# Mutating a minibinder against a Rhodobacterales antitoxin domain

The target was an antitoxin Xre/MbcA/ParS toxin-binding domain-containing protein from Rhodobacterales, and the sequence used may be a single domain of it. The site was a mostly helical surface in its N-terminal half, with an acidic loop along one edge.

Target sequence: MKQIELLSHPTFRKLMEMRDDDWGDEAALLHWLDQPNRSLGGARPSSCLDEDQDAILASFSAEISQAHHG

Starting minibinder, 88 residues: MSEEELVETAREVIRIAKGSDRPAGALAYIVTIGVIEGLSAEEIVEVLKKVIRENPEYVKVKASEAKNIPEEYKRILDRALKEVAPEQ

Predicted complex (target, then binder):
Amino acid sequence: MKQIELLSHPTFRKLMEMRDDDWGDEAALLHWLDQPNRSLGGARPSSCLDEDQDAILASFSAEISQAHHG
Amino acid sequence: MSEEELVETAREVIRIAKGSDRPAGALAYIVTIGVIEGLSAEEIVEVLKKVIRENPEYVKVKASEAKNIPEEYKRILDRALKEVAPEQ
């Protein structure tokens, strides 16, 4: 999936809704999705966005909780 | 991905972002795509300069408005913004 198509992907938009406004914009999320993720066994969330949606949401939720609420 | 292909992608990112009140995010997204696709910092700067010249409202963007991305990405954006700005 091309990175430009991610801007309208339902999981991408859901992750944007979960974040705090001062966490970052779509660029920060794209970067995060392209990083190897320990919760996914080292896979990049962008490589499995359709297959592992619940795991990606859980990993992101934990990430933003560690950066404090709000 | 070639520099020319990133220019076309960047034009589409800006088209999608049109009407947004966060233009720094659109430019930062272009930088992030460029890095993911393996373009050099120099290539990404040239792409940014081209699309900013095509869309002059972007000249007032500040790289500091792009939060929570690597500092290298912010430096690329900042360099492009400085190179398109008049130094008068």

In the starting model, binder helix 1 lay against target I4 and L7, and helix 2 crossed target Q3, L7, E26, A27, L30, H31 and D34. A later binder loop and the start of helix 5 met target W23, A28 and H31. All structures and binding outcomes here were computed, not measured. Mutations were made only in the binder, and each mutant was built on the best design so far and compared with it.

## The binder loop and the surface around target W23 and H31

N68H changed a loop asparagine that hydrogen-bonded to the backbone of target W23 and rested against W23 and A28. Predicted affinity fell. The histidine bonded to the backbones of target D22 and W23 and reached G24, but left A28. The larger ring may have fitted this edge less well, despite its extra hydrogen bonding.

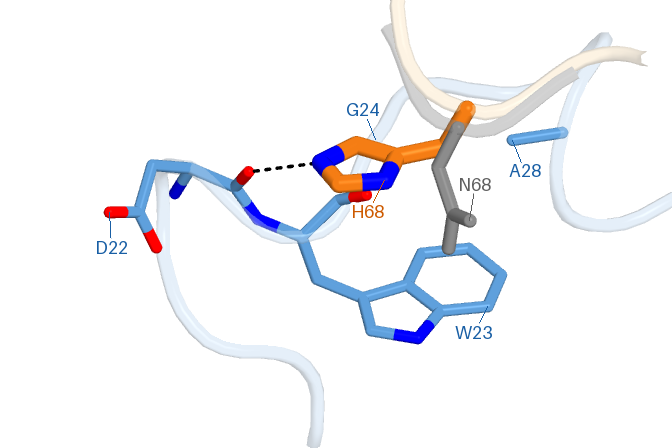
N68H beside target D22, W23, G24 and A28, with the old side chain in gray, the new one in orange and target residues in blue. Dashes in these pictures mark polar contacts in a single prediction; the description keeps to bonds found in a majority of the models.

A28H/P70H replaced a helix 2 alanine that grazed target A27 and a loop proline that sat against target H31. The mutant was a far poorer predicted binder. Binder H28 hydrogen-bonded to target D25 and binder H70 still met H31. However, binder I69 lost target A27 and A28, while binder K67 settled against G24 and D25. Removing the rigid proline may have reshaped the loop, although neither mutation was tested alone.

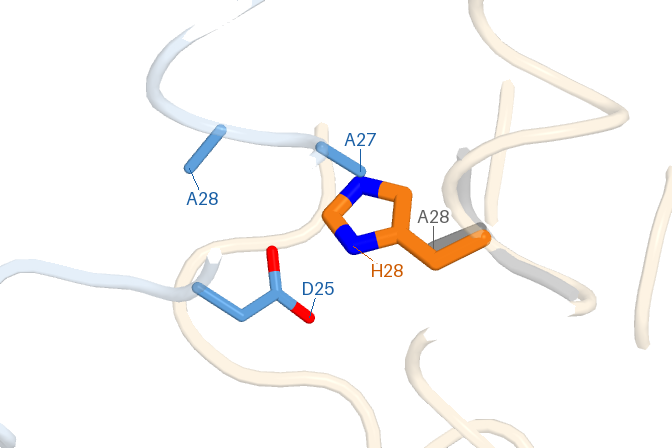
A28H with target D25, A27 and A28.

Y73I exchanged the helix 5 tyrosine that lay against target H31 and hydrogen-bonded to it. The modelled interaction got weaker. Isoleucine made no lasting contact with the target, probably because it was too short to span the gap that the ring had bridged.

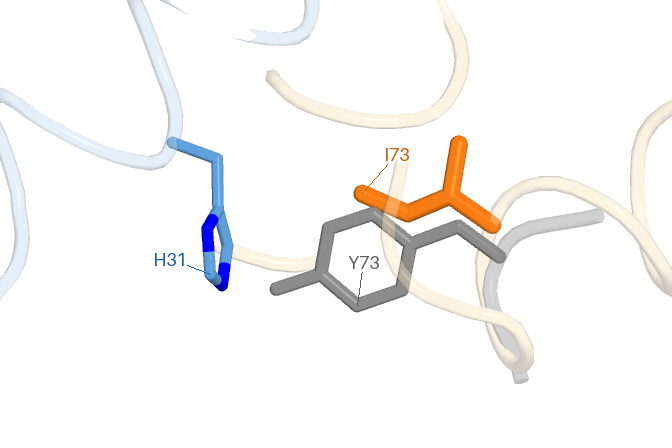
Y73I with target H31.

K67R altered a loop lysine that only brushed target D22, W23, G24 and A28. Predicted affinity was essentially unchanged, and the starting design was retained. Arginine skimmed the same residues and target D21, so one loosely placed positive charge seemed as good as another.

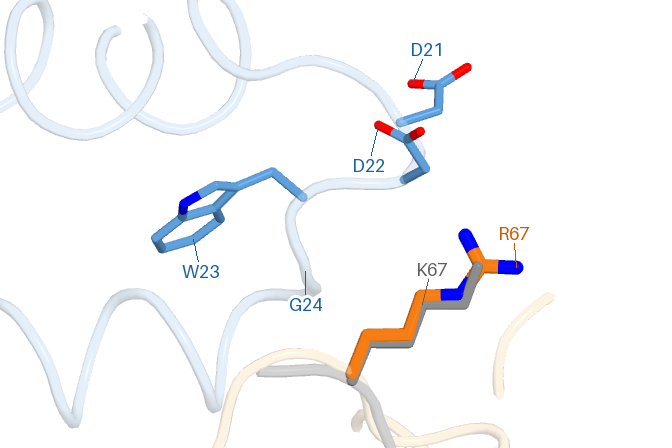
K67R near target D21, D22, W23 and G24.

## Helix 2 and its neighbours across target Q3, A27 and L30

I33D/K67P replaced the helix 2 isoleucine resting on target Q3, together with the loop lysine that hovered near target D22 and W23. This mutant scored far below the starting design. The binder took a different pose, in which its D33 formed a salt bridge with target R44 and its P67 lay near target A43. A charge on the nonpolar helix face, a stiffened loop, or both could have disfavored the original arrangement.

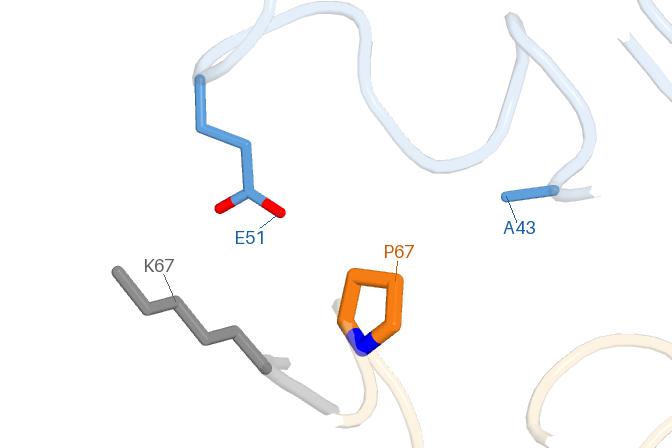
K67P near target A43 and E51, with the old binder laid onto the new pose.

In T9I/T32V, the helix 1 threonine had scarcely reached target I4, while the helix 2 threonine had contacted target L30 and H31. The pair scored about level with the starting design and was not kept. Binder I9 remained marginal, V32 added contact with target A27, and binder Y73 lost its hydrogen bond to H31. Small gains and losses may have cancelled.

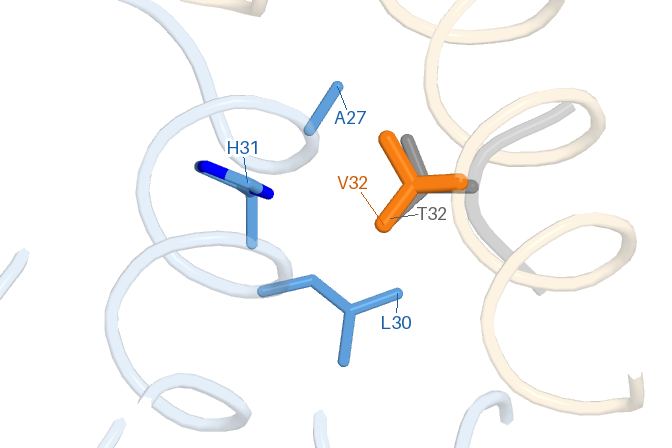
T32V with target A27, L30 and H31.

Y29F/T32V combined the same threonine replacement with a change to binder Y29, which hydrogen-bonded to the backbone of target Q3 and nestled among Q3, L7, E26, A27 and L30. Predicted affinity rose, and this became the best design so far. F29 gave up Q3 but kept the other ring contacts, and V32 again added target A27. The hydrogen bonds from binder E37 to target Q3 and from binder Y73 to target H31 disappeared. A more nonpolar face plausibly suited the patch around target A27 and L30, but neither mutation could be credited alone.

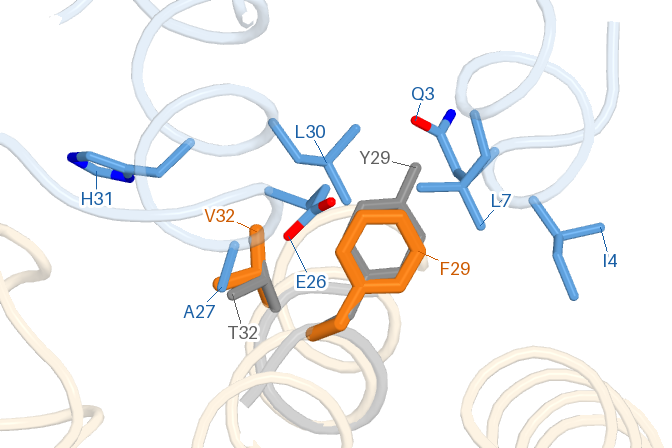
Y29F/T32V against target Q3, I4, L7, E26, A27, L30 and H31.

N68G removed the loop side chain that leaned on target W23 and hydrogen-bonded to its backbone. It made little difference to predicted binding, so asparagine stayed. Glycine barely reached target W23 and A28. That the design tolerated this suggested that the asparagine's contacts contributed little overall.

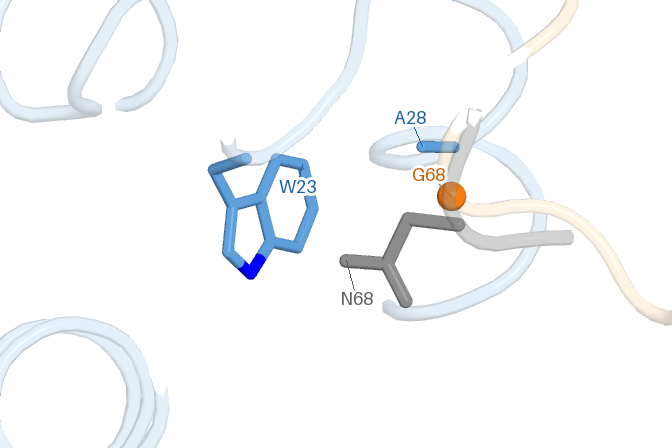
N68G with target W23 and A28.

F29H/K67R changed the ring seated among target L7, E26, A27 and L30, along with the lysine at the target's acidic loop. The modelled interaction became much weaker. H29 lost target A27 and binder V13 lost target I4, although R67 hydrogen-bonded to the backbones of target D21 and D22. Since K67R had been neutral in the starting design, the likelier cause was a smaller, polar ring on a largely hydrophobic patch.

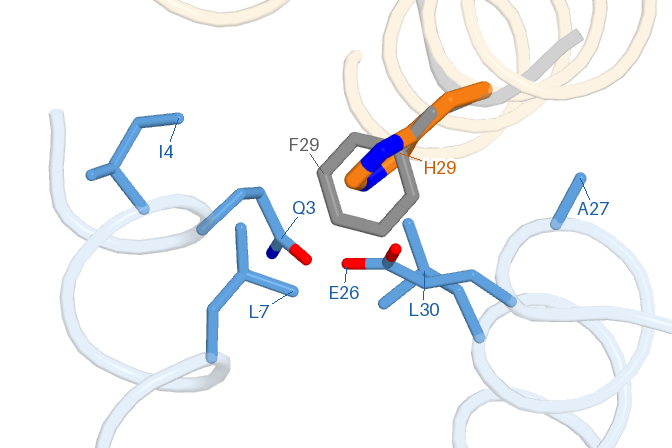
F29H among target Q3, I4, L7, E26, A27 and L30.

I36W enlarged a helix 2 residue that touched target Q3, L30 and D34. It was predicted to impair binding. Tryptophan kept those partners and reached target S46, and binder E37 regained its hydrogen bond to Q3. The contacts did not explain the decline, though the bulky ring may have been awkward to accommodate.

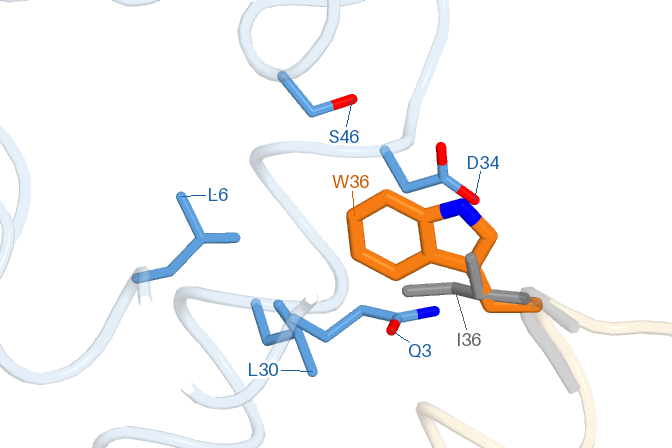
I36W with target Q3, L6, L30, D34 and S46.

## Helix 5 and the flanks of helix 2

P86A replaced a helix 5 proline near the binder's C-terminus that had no stable contact with the target. The mutant was a better predicted binder, and P86A was carried forward with Y29F/T32V. Alanine did not engage the target either, so direct contacts offered no explanation. Because proline lacks the backbone NH used in helical hydrogen bonding, alanine may have steadied the end of the helix.

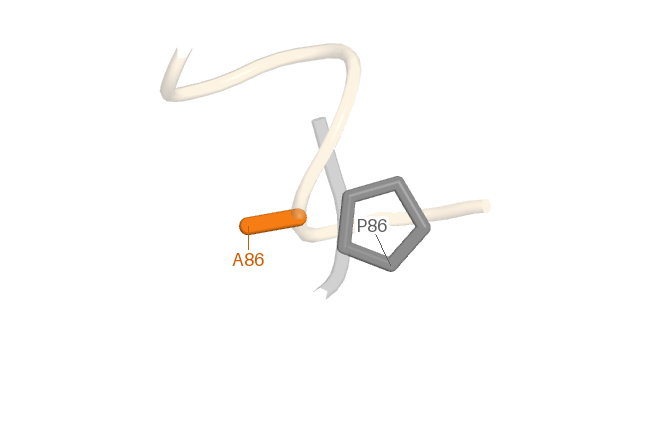
P86A, with no target residue close enough to be drawn.

I33E put a carboxylate where isoleucine had rested on target Q3. It scored below the best design so far. Glutamate still met Q3 and binder F29 gained target I4, but binder Y73 came away from target H31. The cost of partly burying a charge was a plausible reason, consistent with the earlier mutant containing I33D.

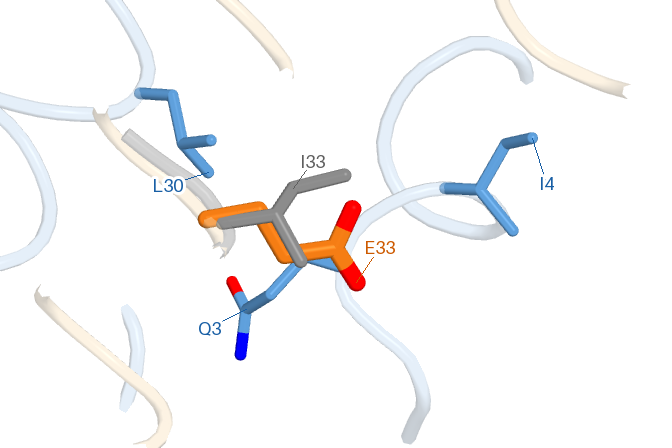
I33E with target Q3, I4 and L30.

V32L/I69Y enlarged both the valine on target A27, L30 and H31 and the loop isoleucine on target A27 and A28. Predicted affinity fell sharply. The binder could not be placed reliably, so its new contacts were unknown. Both original side chains had converged on target A27, and the added bulk may have prevented a close approach.

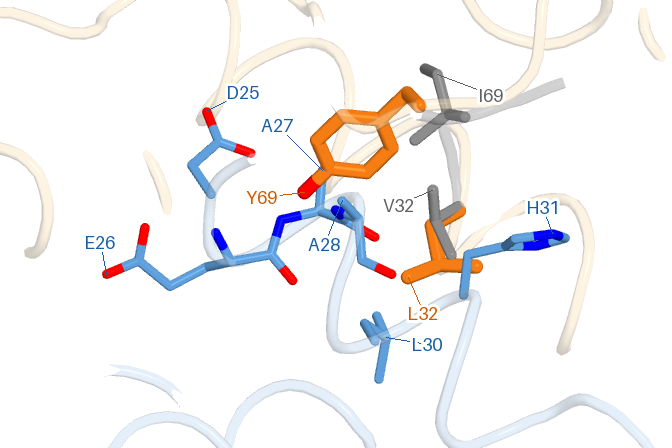
V32L/I69Y laid onto the earlier design's pose, with target D25, E26, A27, A28, L30 and H31.

A28R lengthened the binder alanine that lightly touched target A27. The result was a poorer predicted binder, even though arginine formed a salt bridge with target D25. That pairing may not have repaid the cost of confining a long, charged side chain where a methyl group had sufficed.

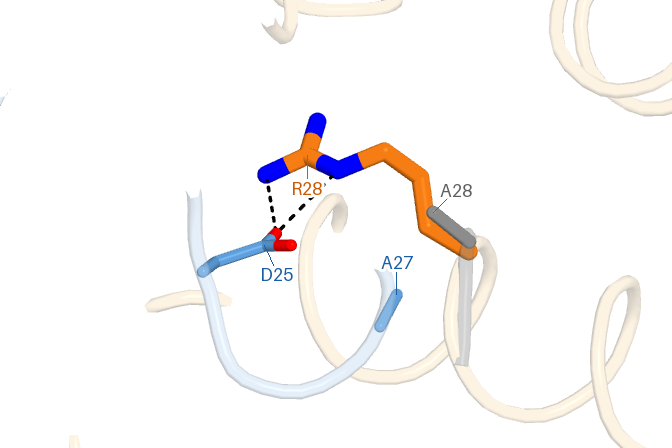
A28R with target D25 and A27.

## Helices 1 and 2 at target I4 and L7

T9F/F29I changed the helix 1 threonine, by then resting on target I4, and the ring contacting target L7, E26, A27 and L30. The modelled interaction weakened. F9 met target Q3 and I4, but I29 no longer reached L7. Binder V13, I16 and I36 also lost target I4, L7 and Q3, respectively. New contacts from binder I33, E37 and N68 apparently did not make up for the looser packing around target I4 and L7, to which either mutation could have contributed.

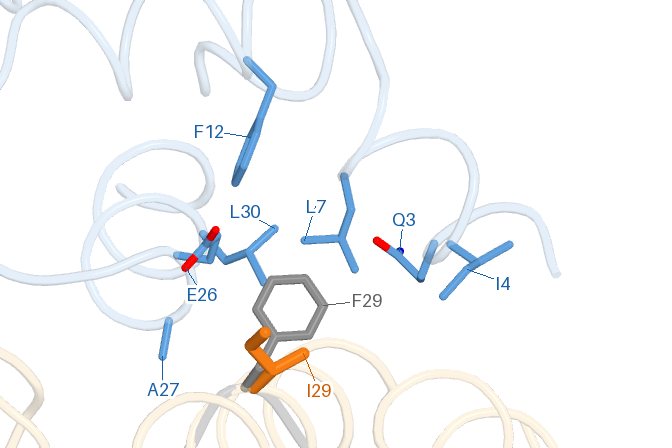
F29I among target Q3, I4, L7, F12, E26, A27 and L30.

I16L/P70A altered the helix 1 isoleucine covering target I4 and L7 and the loop proline against target H31. The pair was predicted to impair binding severely, and no dependable model of the complex emerged. Different branching at binder position 16 or a more flexible loop might have been responsible, but the effects could not be separated.

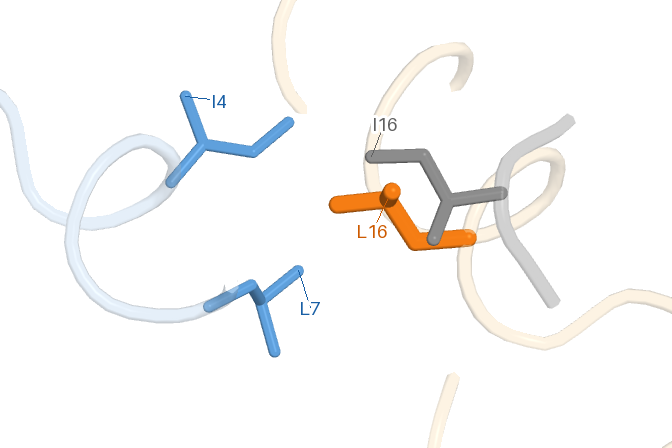
I16L laid onto the earlier design's pose, with target I4 and L7.

F29Y returned a hydroxyl to the ring lying on target L7, E26, A27 and L30. Predicted affinity held about steady, and phenylalanine was retained. Tyrosine kept those contacts and recovered its packing and backbone hydrogen bond at target Q3, to which binder E37 also bonded again. The shared ring therefore seemed to matter more than the hydroxyl, which argued against attributing the earlier gain to Y29F alone.

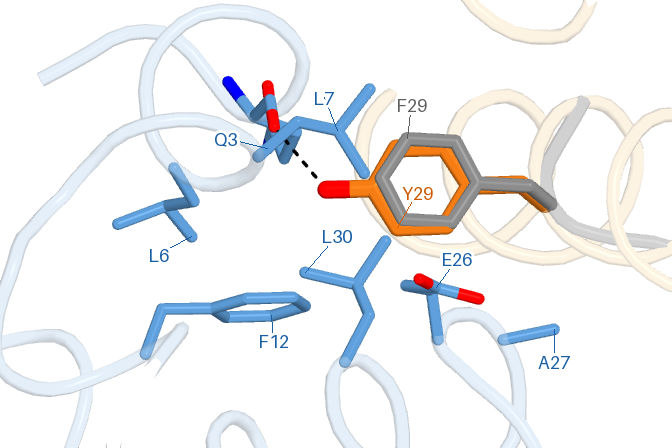
F29Y among target Q3, L6, L7, F12, E26, A27 and L30.

## The whole interface

The best design overall carried Y29F/T32V/P86A. It was a far better predicted binder than the starting design, and its interface was modelled with confidence.

Final sequence: MSEEELVETAREVIRIAKGSDRPAGALAFIVVIGVIEGLSAEEIVEVLKKVIRENPEYVKVKASEAKNIPEEYKRILDRALKEVAAEQ

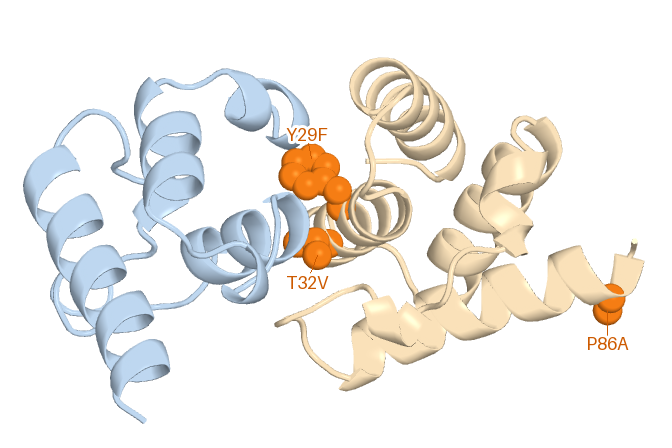
The final complex, with the target in pale blue, the binder in pale orange and the side chains of Y29F/T32V/P86A as orange spheres.

The predictions favored a compact, nonpolar helix 2 face over target Q3, L7, A27 and L30. On the binder, this meant phenylalanine or tyrosine at 29, valine at 32, isoleucines at 33 and 36, and a small residue at 28. Binder T9, E12, V13 and I16 covered target I4, with I16 also reaching L7. On the other side, binder I69 lay on target A27 and A28, while binder P70 and the Y73 ring met target H31. Support for V32, I16, I69 and P70 came only from paired mutations. Binder position 67 tolerated arginine and 68 tolerated glycine, and alanine was preferred to proline at 86, away from the site.

The predictions disfavored an acidic residue at binder position 33, added bulk at 28, 36 or 68, joint enlargement of 32 and 69, and shortening Y73 to isoleucine. Mutants with histidine or isoleucine at 29, or without P70, also fared worse. Extra hydrogen bonds and salt bridges did not reliably raise predicted affinity, which appeared to depend more on preserving close nonpolar packing.